Side-chain swaps in a nanobody against an Actinocatenispora MerR family regulator

The nanobody covered a mostly helical surface in the N-terminal half of its target, a MerR family transcriptional regulator from Actinocatenispora. Aromatic and aliphatic side chains gave this patch a hydrophobic character, while arginines, a lysine and a short loop offered polar partners. All structures and binding outcomes described here came from computation, and none was measured.

Target sequence: MTELLDIAEVARRSGVSASALRFYERKGLLEADARHGLRRAYRPEVLARLARIRAAQTAGFTLRQIAEILADRPADAALRRLLRDQATTIDAQIERLTEIRDGLRHATTCRHQPLSTCPHFLAAGTDAHR

Starting nanobody: QVQLVESGGGLVQAGGSLRLSCAASGRTFGINGYGWFRQAPGKEREFVAVVDDAQDFIDYAHSVKGRFTISRDNAKNTVYLQMNSLKPEDTAVYYCAVTLIGGFLMQFDYWGQGTQVTVSS

A model of the two together, with the target as the first chain:
């Protein structure tokens, strides 16, 4: 038995507001099930799609790129290259964040005052003055 | 914590123009999108314009389409609202809003204090 979710239930479960759901539907990133008259109803798979949109945004893709990634068609060479390039970018981010984390851990035992004088505090990530 | 500060509001005659600015500060991660909303006295807050960070997805309320333009400065965390051909019914407090990476447009996490726009006939 397929459960359909109204927009309020989708919002509650996904944490995505009703106005955001309508916007993303209008822009073609979501699809409502129109079989339920004037009220929007969604198949449960919409929750997984919203999670994928959120994850792809966090991965650094633009909404246009996300539309291509989630399109109902086989991946082509250009899409595969886009994904590989972004994975490489993420590798660089992991390295930078690792250095930041190590600097923060050092700061818990560092004697410099103020911490901005510590040579190990955020030195490798000078663009990350938090 | 993101702090938003609107500016550029004021009194203007009908047919005139104003440009609103909103500067975001104190961010910990990137910004996914920006919005402008407005609230006239005795009315509910209403959507005006939205733009994602890449400026690929832009939308306007029907009442302002063709007259207002949302844009941002790629070098700064600043969003603008150019308001042309202003009408008395545009009188409202204008709020900017942002959502961070991982958030959804139209579901804004942070809001400014607002700037008053008054259009006299």
């Amino acid at each position: 038995m397929t459960e359909l979710l109204d927009i309020a239930e989708v919002a509650r479960r996904s944490g995505v507001s009703a106005s955001a759901l309508r916007f993303y539907e209008r822009k073609g990133l979501l699809e409502a099930d129109a079989r339920h008259g004037l009220r929007r109803a969604y198949r449960p798979e919409v929750l997984a799609r919203l999670a994928r949109i959120r994850a792809a945004q966090t991965a650094g893709f633009t909404l246009r790129q996300i539309a291509e990634i989630l399109a109902d068609r086989p991946a082509d060479a250009a899409l595969r290259r886009l994904l590989r390039d972004q994975a490489t970018t993420i590798d660089a981010q992991i390295e930078r964040l690792t250095e930041i984390r190590d600097g923060l851990r050092h700061a818990t035992t560092c004697r410099h005052q103020p911490l901005s004088t510590c040579p190990h505090f955020l030195a490798a990530g000078t663009d990350a003055h938090r | 914590q993101v702090q938003l500060v609107e500016s550029g509001g004021g009194l203007v005659q009908a047919g005139g123009s104003l440009r609103l600015s909103c500067a975001a500060s104190g961010r910990t991660f990137g910004i996914n999108g920006y919005g402008w909303f407005r609230q006239a006295p005795g009315k509910e807050r209403e959507f005006v314009a939205v733009v994602d960070d890449a400026q690929d997805f832009i939308d306007y309320a029907h009442s302002v389409k063709g007259r207002f333009t949302i844009s941002r400065d790629n070098a700064k965390n600043t969003v603008y609202l150019q308001m042309n051909s202003l009408k008395p019914e545009d009188t409202a407090v204008y709020y900017c809003a942002v959502t961070l990476i991982g958030g959804f447009l139209m579901q804004f996490d942070y809001w400014g204090q607002g700037t008053q726009v008054t259009v006299s006939s």

Residues are numbered sequentially along each chain, not by an antibody scheme. In the starting model, the binder's CDR3, from Gly102 to Gln107, combined backbone hydrogen bonds with nonpolar contacts around target Val16, Phe23 and Tyr24. CDR2 lay against target Phe23 and Leu63 and formed salt bridges with Arg26 and Arg64. From CDR1, Asn32 hydrogen-bonded to target Gln57. Each variant was made from the running best, initially this design, and compared with it.

(1) The swaps D56S and G103P were predicted to impair binding severely. In CDR2, Asp56 had formed a salt bridge with target Arg64, and in CDR3 the Gly103 backbone had hydrogen-bonded to target Gln57. The variant could not be placed reliably, so its contacts were unknown. Serine lacks the charge, and proline restricts the backbone and removes its amide hydrogen, so either could have been responsible.

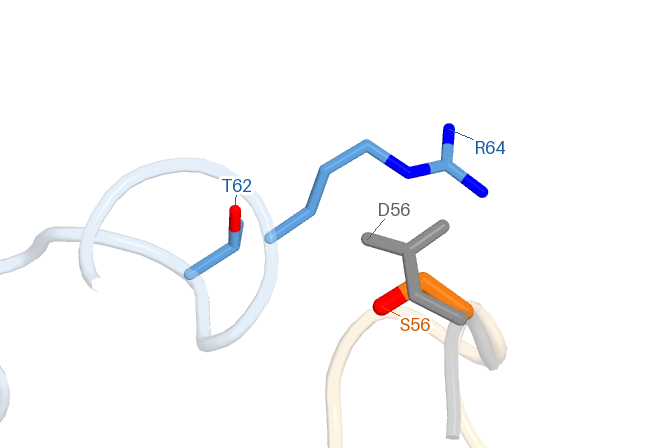
D56S laid onto the earlier design's pose, with the old side chain in gray, the new one in orange and target Thr62 and Arg64 in blue. The close-ups each come from a single predicted structure, whose polar contacts are dashed; the description keeps to bonds found in a majority of the models.

(2) Together, F104Y and M106S were predicted to impair binding greatly. Binder Phe104 had nestled among target Val16, Tyr24, Leu50, Ile53 and Arg54. Its CDR3 neighbour Met106 had covered target Ser19, Ala20 and Phe23, with a backbone hydrogen bond to Ser19. No dependable pose emerged, perhaps because a hydroxyl entered nonpolar surroundings or because serine was too short to replace methionine.

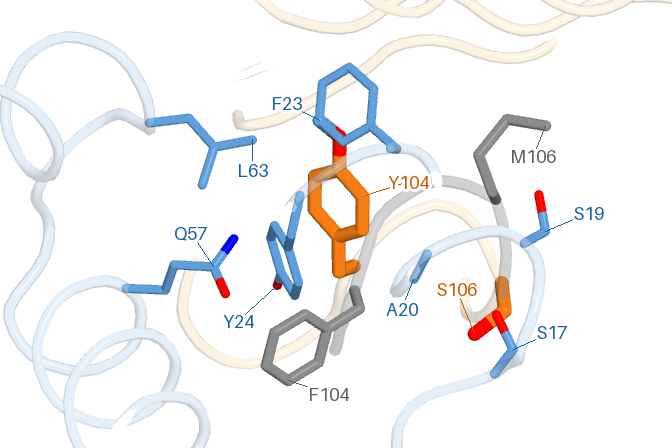
F104Y and M106S, with target residues including Ser19, Ala20, Phe23 and Tyr24.

(3) A large impairment of binding was predicted for L105T with Q107R. In CDR3, Leu105 had touched target Phe23, Tyr24 and Leu63, its backbone hydrogen-bonding to Tyr24, while Gln107 had bonded to the backbone of target Gly15 and Ser17. The new arrangement was uncertain. Threonine offers less nonpolar surface, and arginine may have been too long to reproduce the glutamine's bonds.

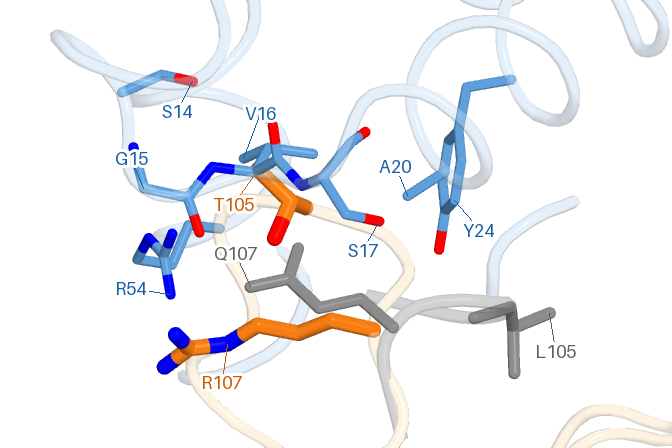
L105T and Q107R laid onto the earlier pose, near target Gly15, Val16, Ser17 and Tyr24.

(4) Combining G103T and F104Q was predicted to impair binding sharply. These adjacent CDR3 positions had supplied a backbone bond to target Gln57 and the ring beside target Val16 and Leu50. The model settled on no trustworthy placement. Branched threonine may have strained a turn suited to glycine, and polar glutamine would be a poor substitute for a hydrophobic ring.

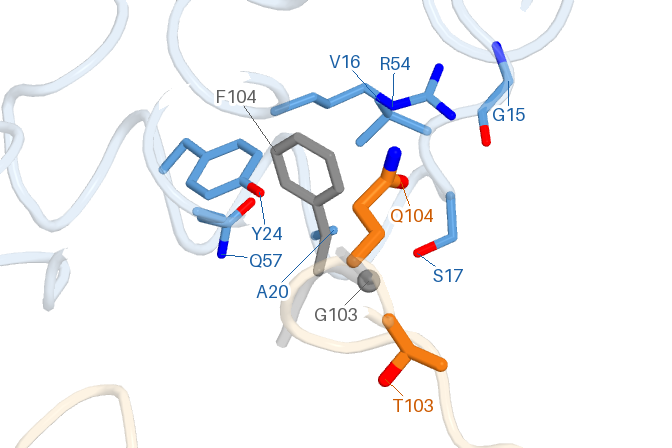
G103T and F104Q, with target residues including Val16, Tyr24, Arg54 and Gln57.

(5) The variant carrying G103S and F104Y was also predicted to impair binding greatly. The same contacts with target Gln57 and the hydrophobic patch were at stake, and although these swaps were chemically milder, the pose again became unreliable. This suggested little room for added atoms in this part of CDR3, without showing which position was the more sensitive.

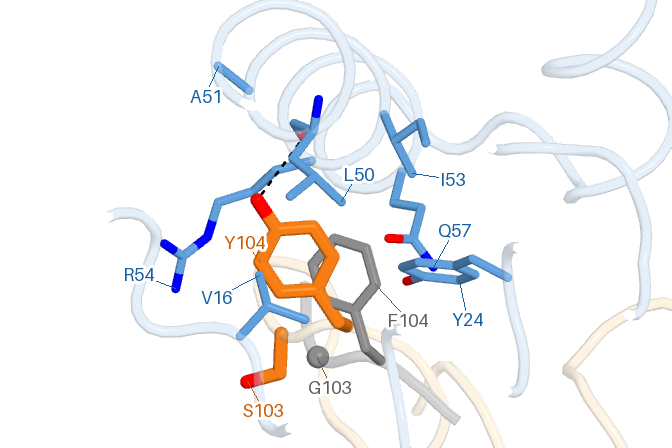
G103S and F104Y beside target Val16, Tyr24, Leu50, Ile53 and Gln57.

(6) D59E and I101L were predicted to improve binding, and both entered the running best. In CDR2, Glu59 kept the aspartate's salt bridge to target Arg26 and its contact with Phe23, but lost that with Lys27. In CDR3, Ile101 had only grazed target Gln57 and Thr58, and leucine brushed these along with Arg54 and Gly60. The longer acid may have reached the arginine more comfortably, but the contacts did not clearly explain the gain or assign it to either swap.

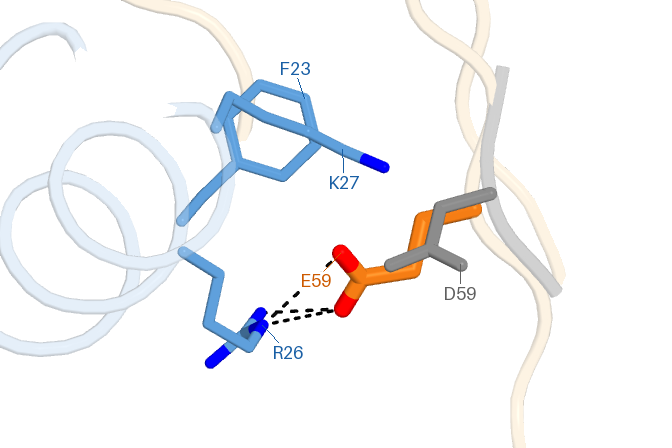
D59E with target Phe23, Arg26 and Lys27.

(7) On this new background, F104L with Q107K was predicted to impair binding severely. Binder Phe104 had occupied the hydrophobic patch by target Val16, and binder Gln107 had bonded to the adjoining loop backbone. No credible complex was obtained. Leucine is smaller than phenylalanine and lacks its flat face, while lysine cannot both donate and accept hydrogen bonds as an amide does, so both may have fitted poorly.

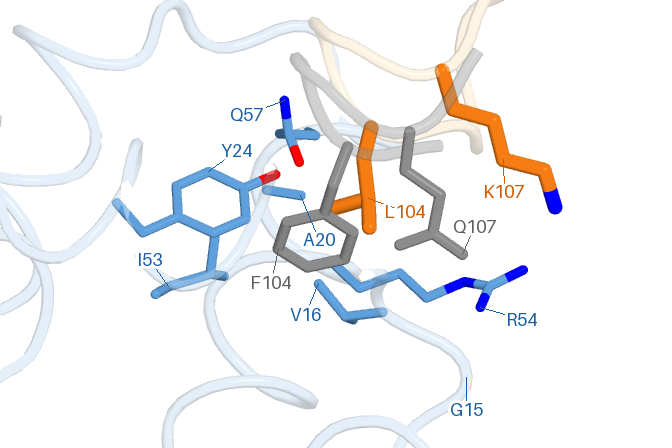
F104L and Q107K near target Gly15, Val16, Tyr24 and Ile53.

(8) Pairing L101I with F104L was predicted to impair binding by a wide margin. Binder Leu101 had made only glancing contacts, whereas Phe104 had been surrounded by target side chains. The variant's pose was unresolved. Because isoleucine had been accommodated in the starting design, loss of the ring seemed the likelier cause, although it was not tested alone.

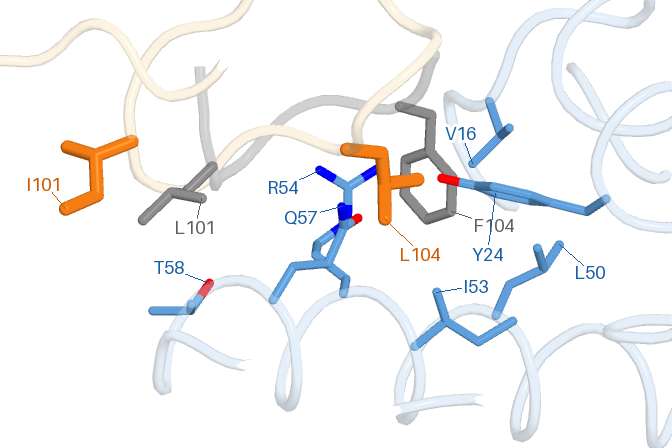
L101I and F104L, with target residues including Val16, Tyr24, Arg54, Gln57 and Thr58.

(9) For F57D and F104Y, the prediction was greatly impaired binding. Phe57 in CDR2 had rested against target Phe23, Lys27, Leu29, Leu63 and Arg64, so aromatic contacts in both CDR2 and CDR3 were altered. No reliable pose remained. Despite the basic residues nearby, aspartate probably could not replace such a broad nonpolar contact, and the tyrosine hydroxyl remained suspect.

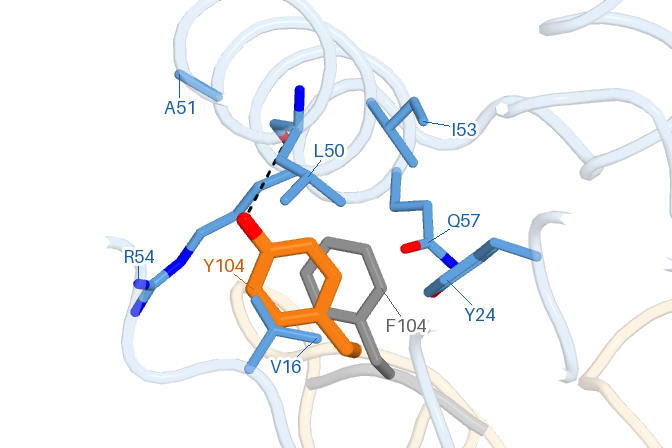
F104Y among target Val16, Tyr24, Leu50, Ile53 and Arg54.

(10) F57L and G103L were predicted to impair binding heavily. The binder's Phe57 ring had spanned target Phe23 and Leu63, and its Gly103 backbone had bonded to target Gln57. The new contacts could not be established. Leucine may have covered too little at the first site or crowded the second, where there had been no side chain.

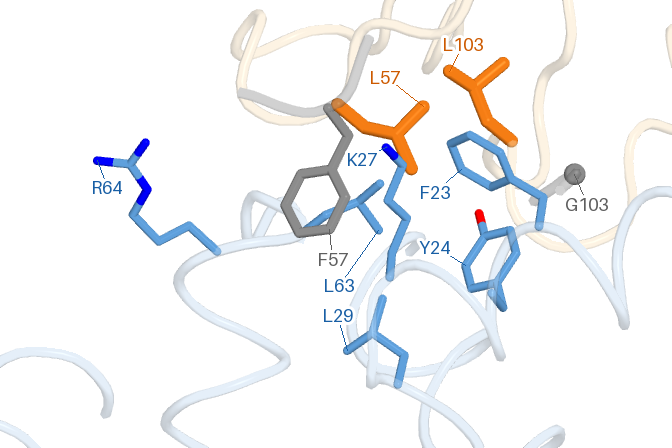
F57L and G103L laid onto the earlier pose, with target Phe23, Tyr24, Lys27, Leu29, Leu63 and Arg64.

(11) Binding was predicted to be greatly impaired by I58L with F104Y. Ile58 in CDR2 had hydrogen-bonded to target Lys27 through its backbone, which leucine could in principle also do. Yet the binder had no well-defined position, as in every earlier variant with Tyr104. The pattern suggested that the patch around target Leu50 and Ile53 disfavored the hydroxyl, though another swap always accompanied it.

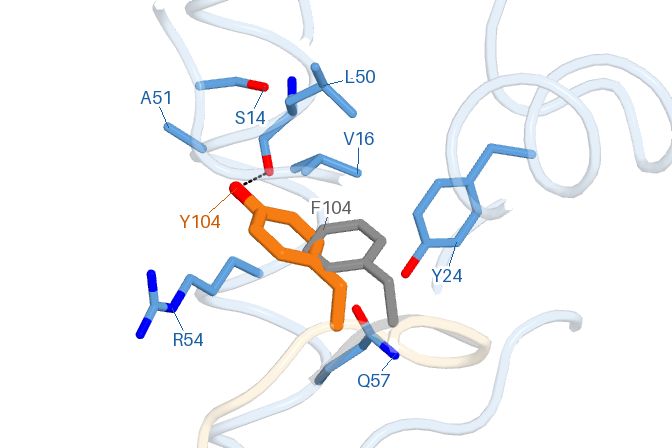
F104Y near target Val16, Tyr24, Leu50, Ala51 and Arg54.

(12) The swaps F57P and M106L were predicted to impair binding severely. Binder Phe57 and Met106 had both met target Phe23, the methionine also lying along target Ser19 and Ala20. The variant gave no convincing pose. Proline removed the ring and may have distorted CDR2, while branched leucine may have followed the helix surface less well than flexible methionine.

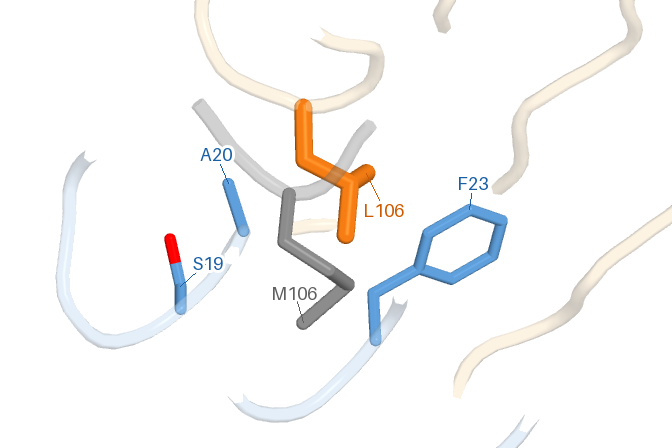
M106L beside target Ser19, Ala20 and Phe23.

(13) With D56Y and E59V, a large impairment of binding was predicted. These CDR2 acids had paired with target Arg64 and Arg26, respectively, and neither replacement could form a salt bridge. The loss of a dependable pose was consistent with charge pairing helping to position the loop.

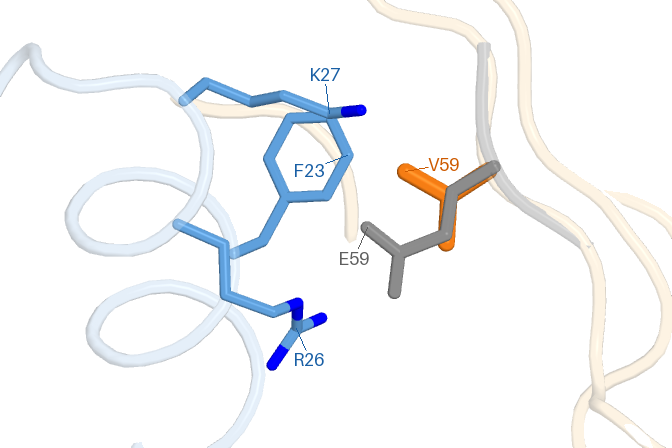
E59V laid onto the earlier pose, with target Phe23, Arg26 and Lys27.

(14) D56F together with L105I was predicted to impair binding sharply. Binder Asp56 had paired with target Arg64, and in the running best Leu105 had touched target Phe23 and bonded through its backbone to Tyr24. The variant's placement was uncertain. Removing the charge was the more drastic chemical change, but this pair alone could not separate the effects.

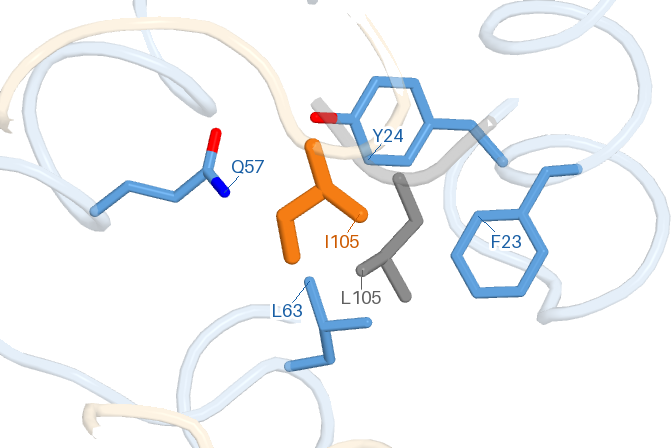
L105I with target Phe23, Tyr24, Gln57 and Leu63.

(15) V50T together with L105I was predicted to improve binding, and both swaps were carried forward. Thr50 in CDR2 touched target Phe23 as valine had, and Ile105 in CDR3 retained the contact with Phe23 and the backbone bond to Tyr24. Elsewhere, binder Asn32 gained a hydrogen bond to target Tyr24, perhaps through a small resettling of the loops. Neither swap could be credited alone, but the acceptance of Ile105 here pointed toward D56F as the problem in variant 14.

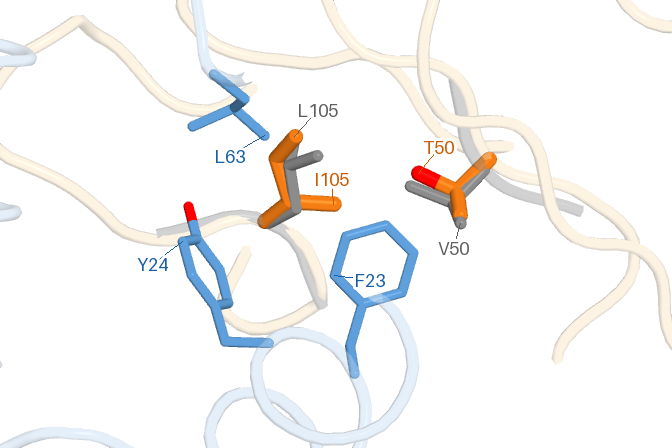
V50T and L105I with target Phe23, Tyr24 and Leu63.

(16) Introduced into that running best, D56E and Q107R were predicted to impair binding greatly. Binder Asp56 had engaged target Arg64, and binder Gln107 the backbone of target Gly15 and Ser17. No reliable new contacts could be read. Since glutamate preserved the charge, suspicion fell on the arginine, shared with variant 3, although the longer acid may also have been a poor fit.

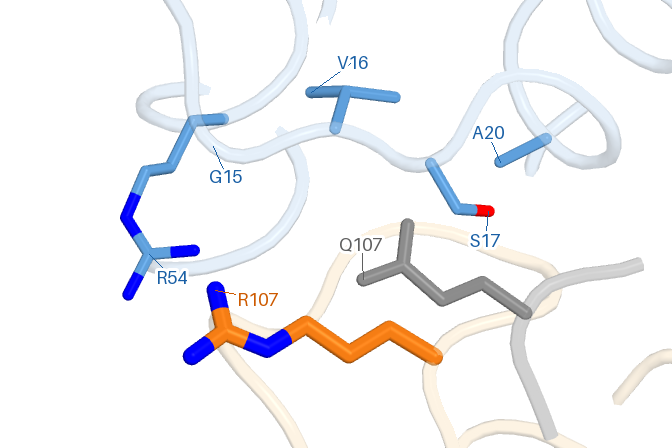
Q107R near target Gly15, Val16, Ser17, Ala20 and Arg54.

(17) Severely impaired binding was predicted for E59D with M106G. Binder Glu59 had bridged to target Arg26 and touched Phe23, while binder Met106 had covered target Ser19, Ala20 and Phe23. The complex was no longer well defined. Glycine would leave that surface bare and loosen CDR3, and shortening the acid may have added to the loss.

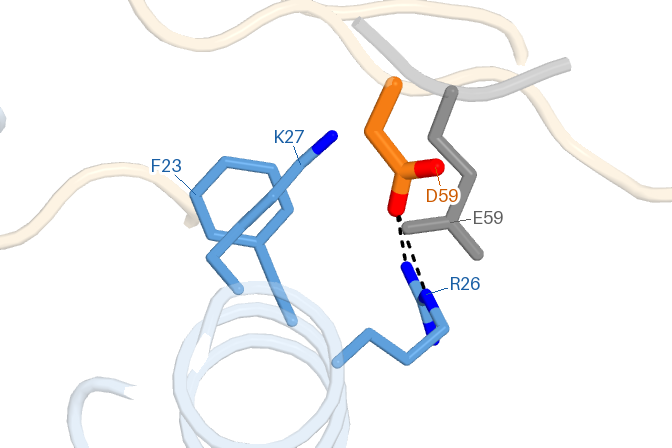
E59D beside target Phe23, Arg26 and Lys27.

(18) E59D and I105L, both returns to starting residues, were predicted to impair binding greatly. Binder Glu59 and Ile105 had each touched target Phe23, while engaging target Arg26 and Tyr24, respectively. The variant lacked a trustworthy pose even though aspartate and leucine had made similar contacts at the start, so the contacts did not explain the result. The preferences here may have depended on binder Thr50 or Leu101.

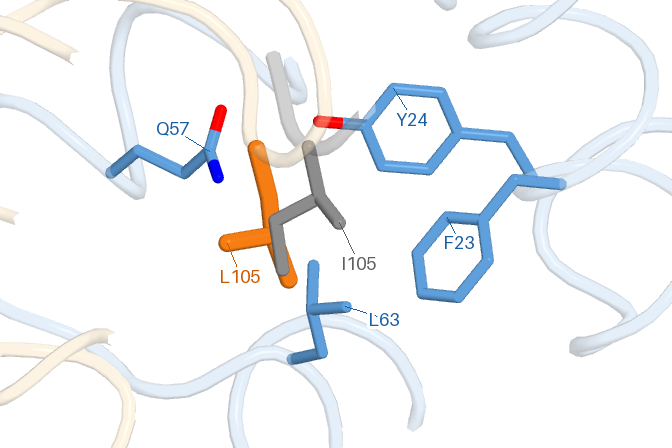
I105L with target Phe23, Tyr24, Gln57 and Leu63.

The best design overall was variant 15, carrying V50T, D59E, I101L and L105I. Together these swaps were predicted to improve binding greatly over the start, although confidence in the modelled interface was only moderate.

Final nanobody: QVQLVESGGGLVQAGGSLRLSCAASGRTFGINGYGWFRQAPGKEREFVATVDDAQDFIEYAHSVKGRFTISRDNAKNTVYLQMNSLKPEDTAVYYCAVTLLGGFIMQFDYWGQGTQVTVSS

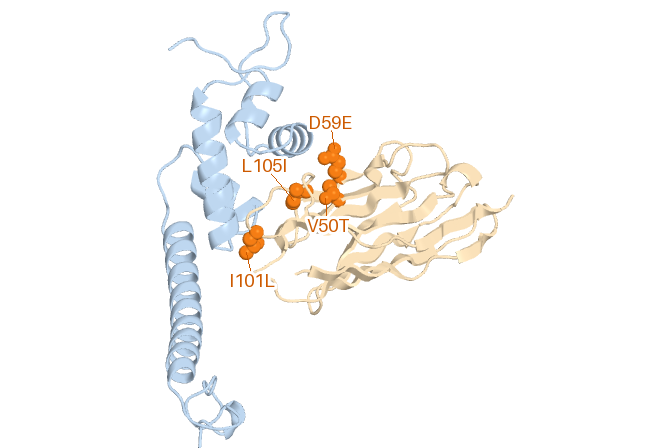
The whole final complex, with the target in pale blue, the binder in pale orange and the side chains that differ from the start as orange spheres.

Against this target, the predictions favored a CDR3 that joined close nonpolar fit with backbone hydrogen bonding. Binder Phe104 sat among target Val16, Tyr24, Leu50, Ile53 and Arg54, and the preceding Leu101, Gly102 and Gly103 presented their backbone to target Arg54 and Gln57. At binder position 107, a neutral amide suited the backbone of target Gly15 and Ser17. Target Phe23 was surrounded by binder Thr50, Glu59, Ile105 and the flexible Met106, while target Tyr24 hydrogen-bonded to binder Asn32 and the Ile105 backbone.

In CDR2, the predictions favored an aromatic ring between acids: Phe57 against target Lys27, Leu63 and Arg64, with binder Asp56 facing target Arg64 and binder Glu59 facing target Arg26. They disfavored variants that removed these charges, gave Gly103 a side chain, replaced Phe57, Phe104 or Met106, or made position 107 basic. Because all swaps came in pairs, these single-position preferences remained inferences. The predicted gains came from conservative changes in length, branching or polarity that left the binder's aromatic rings, glycines and salt bridges in place.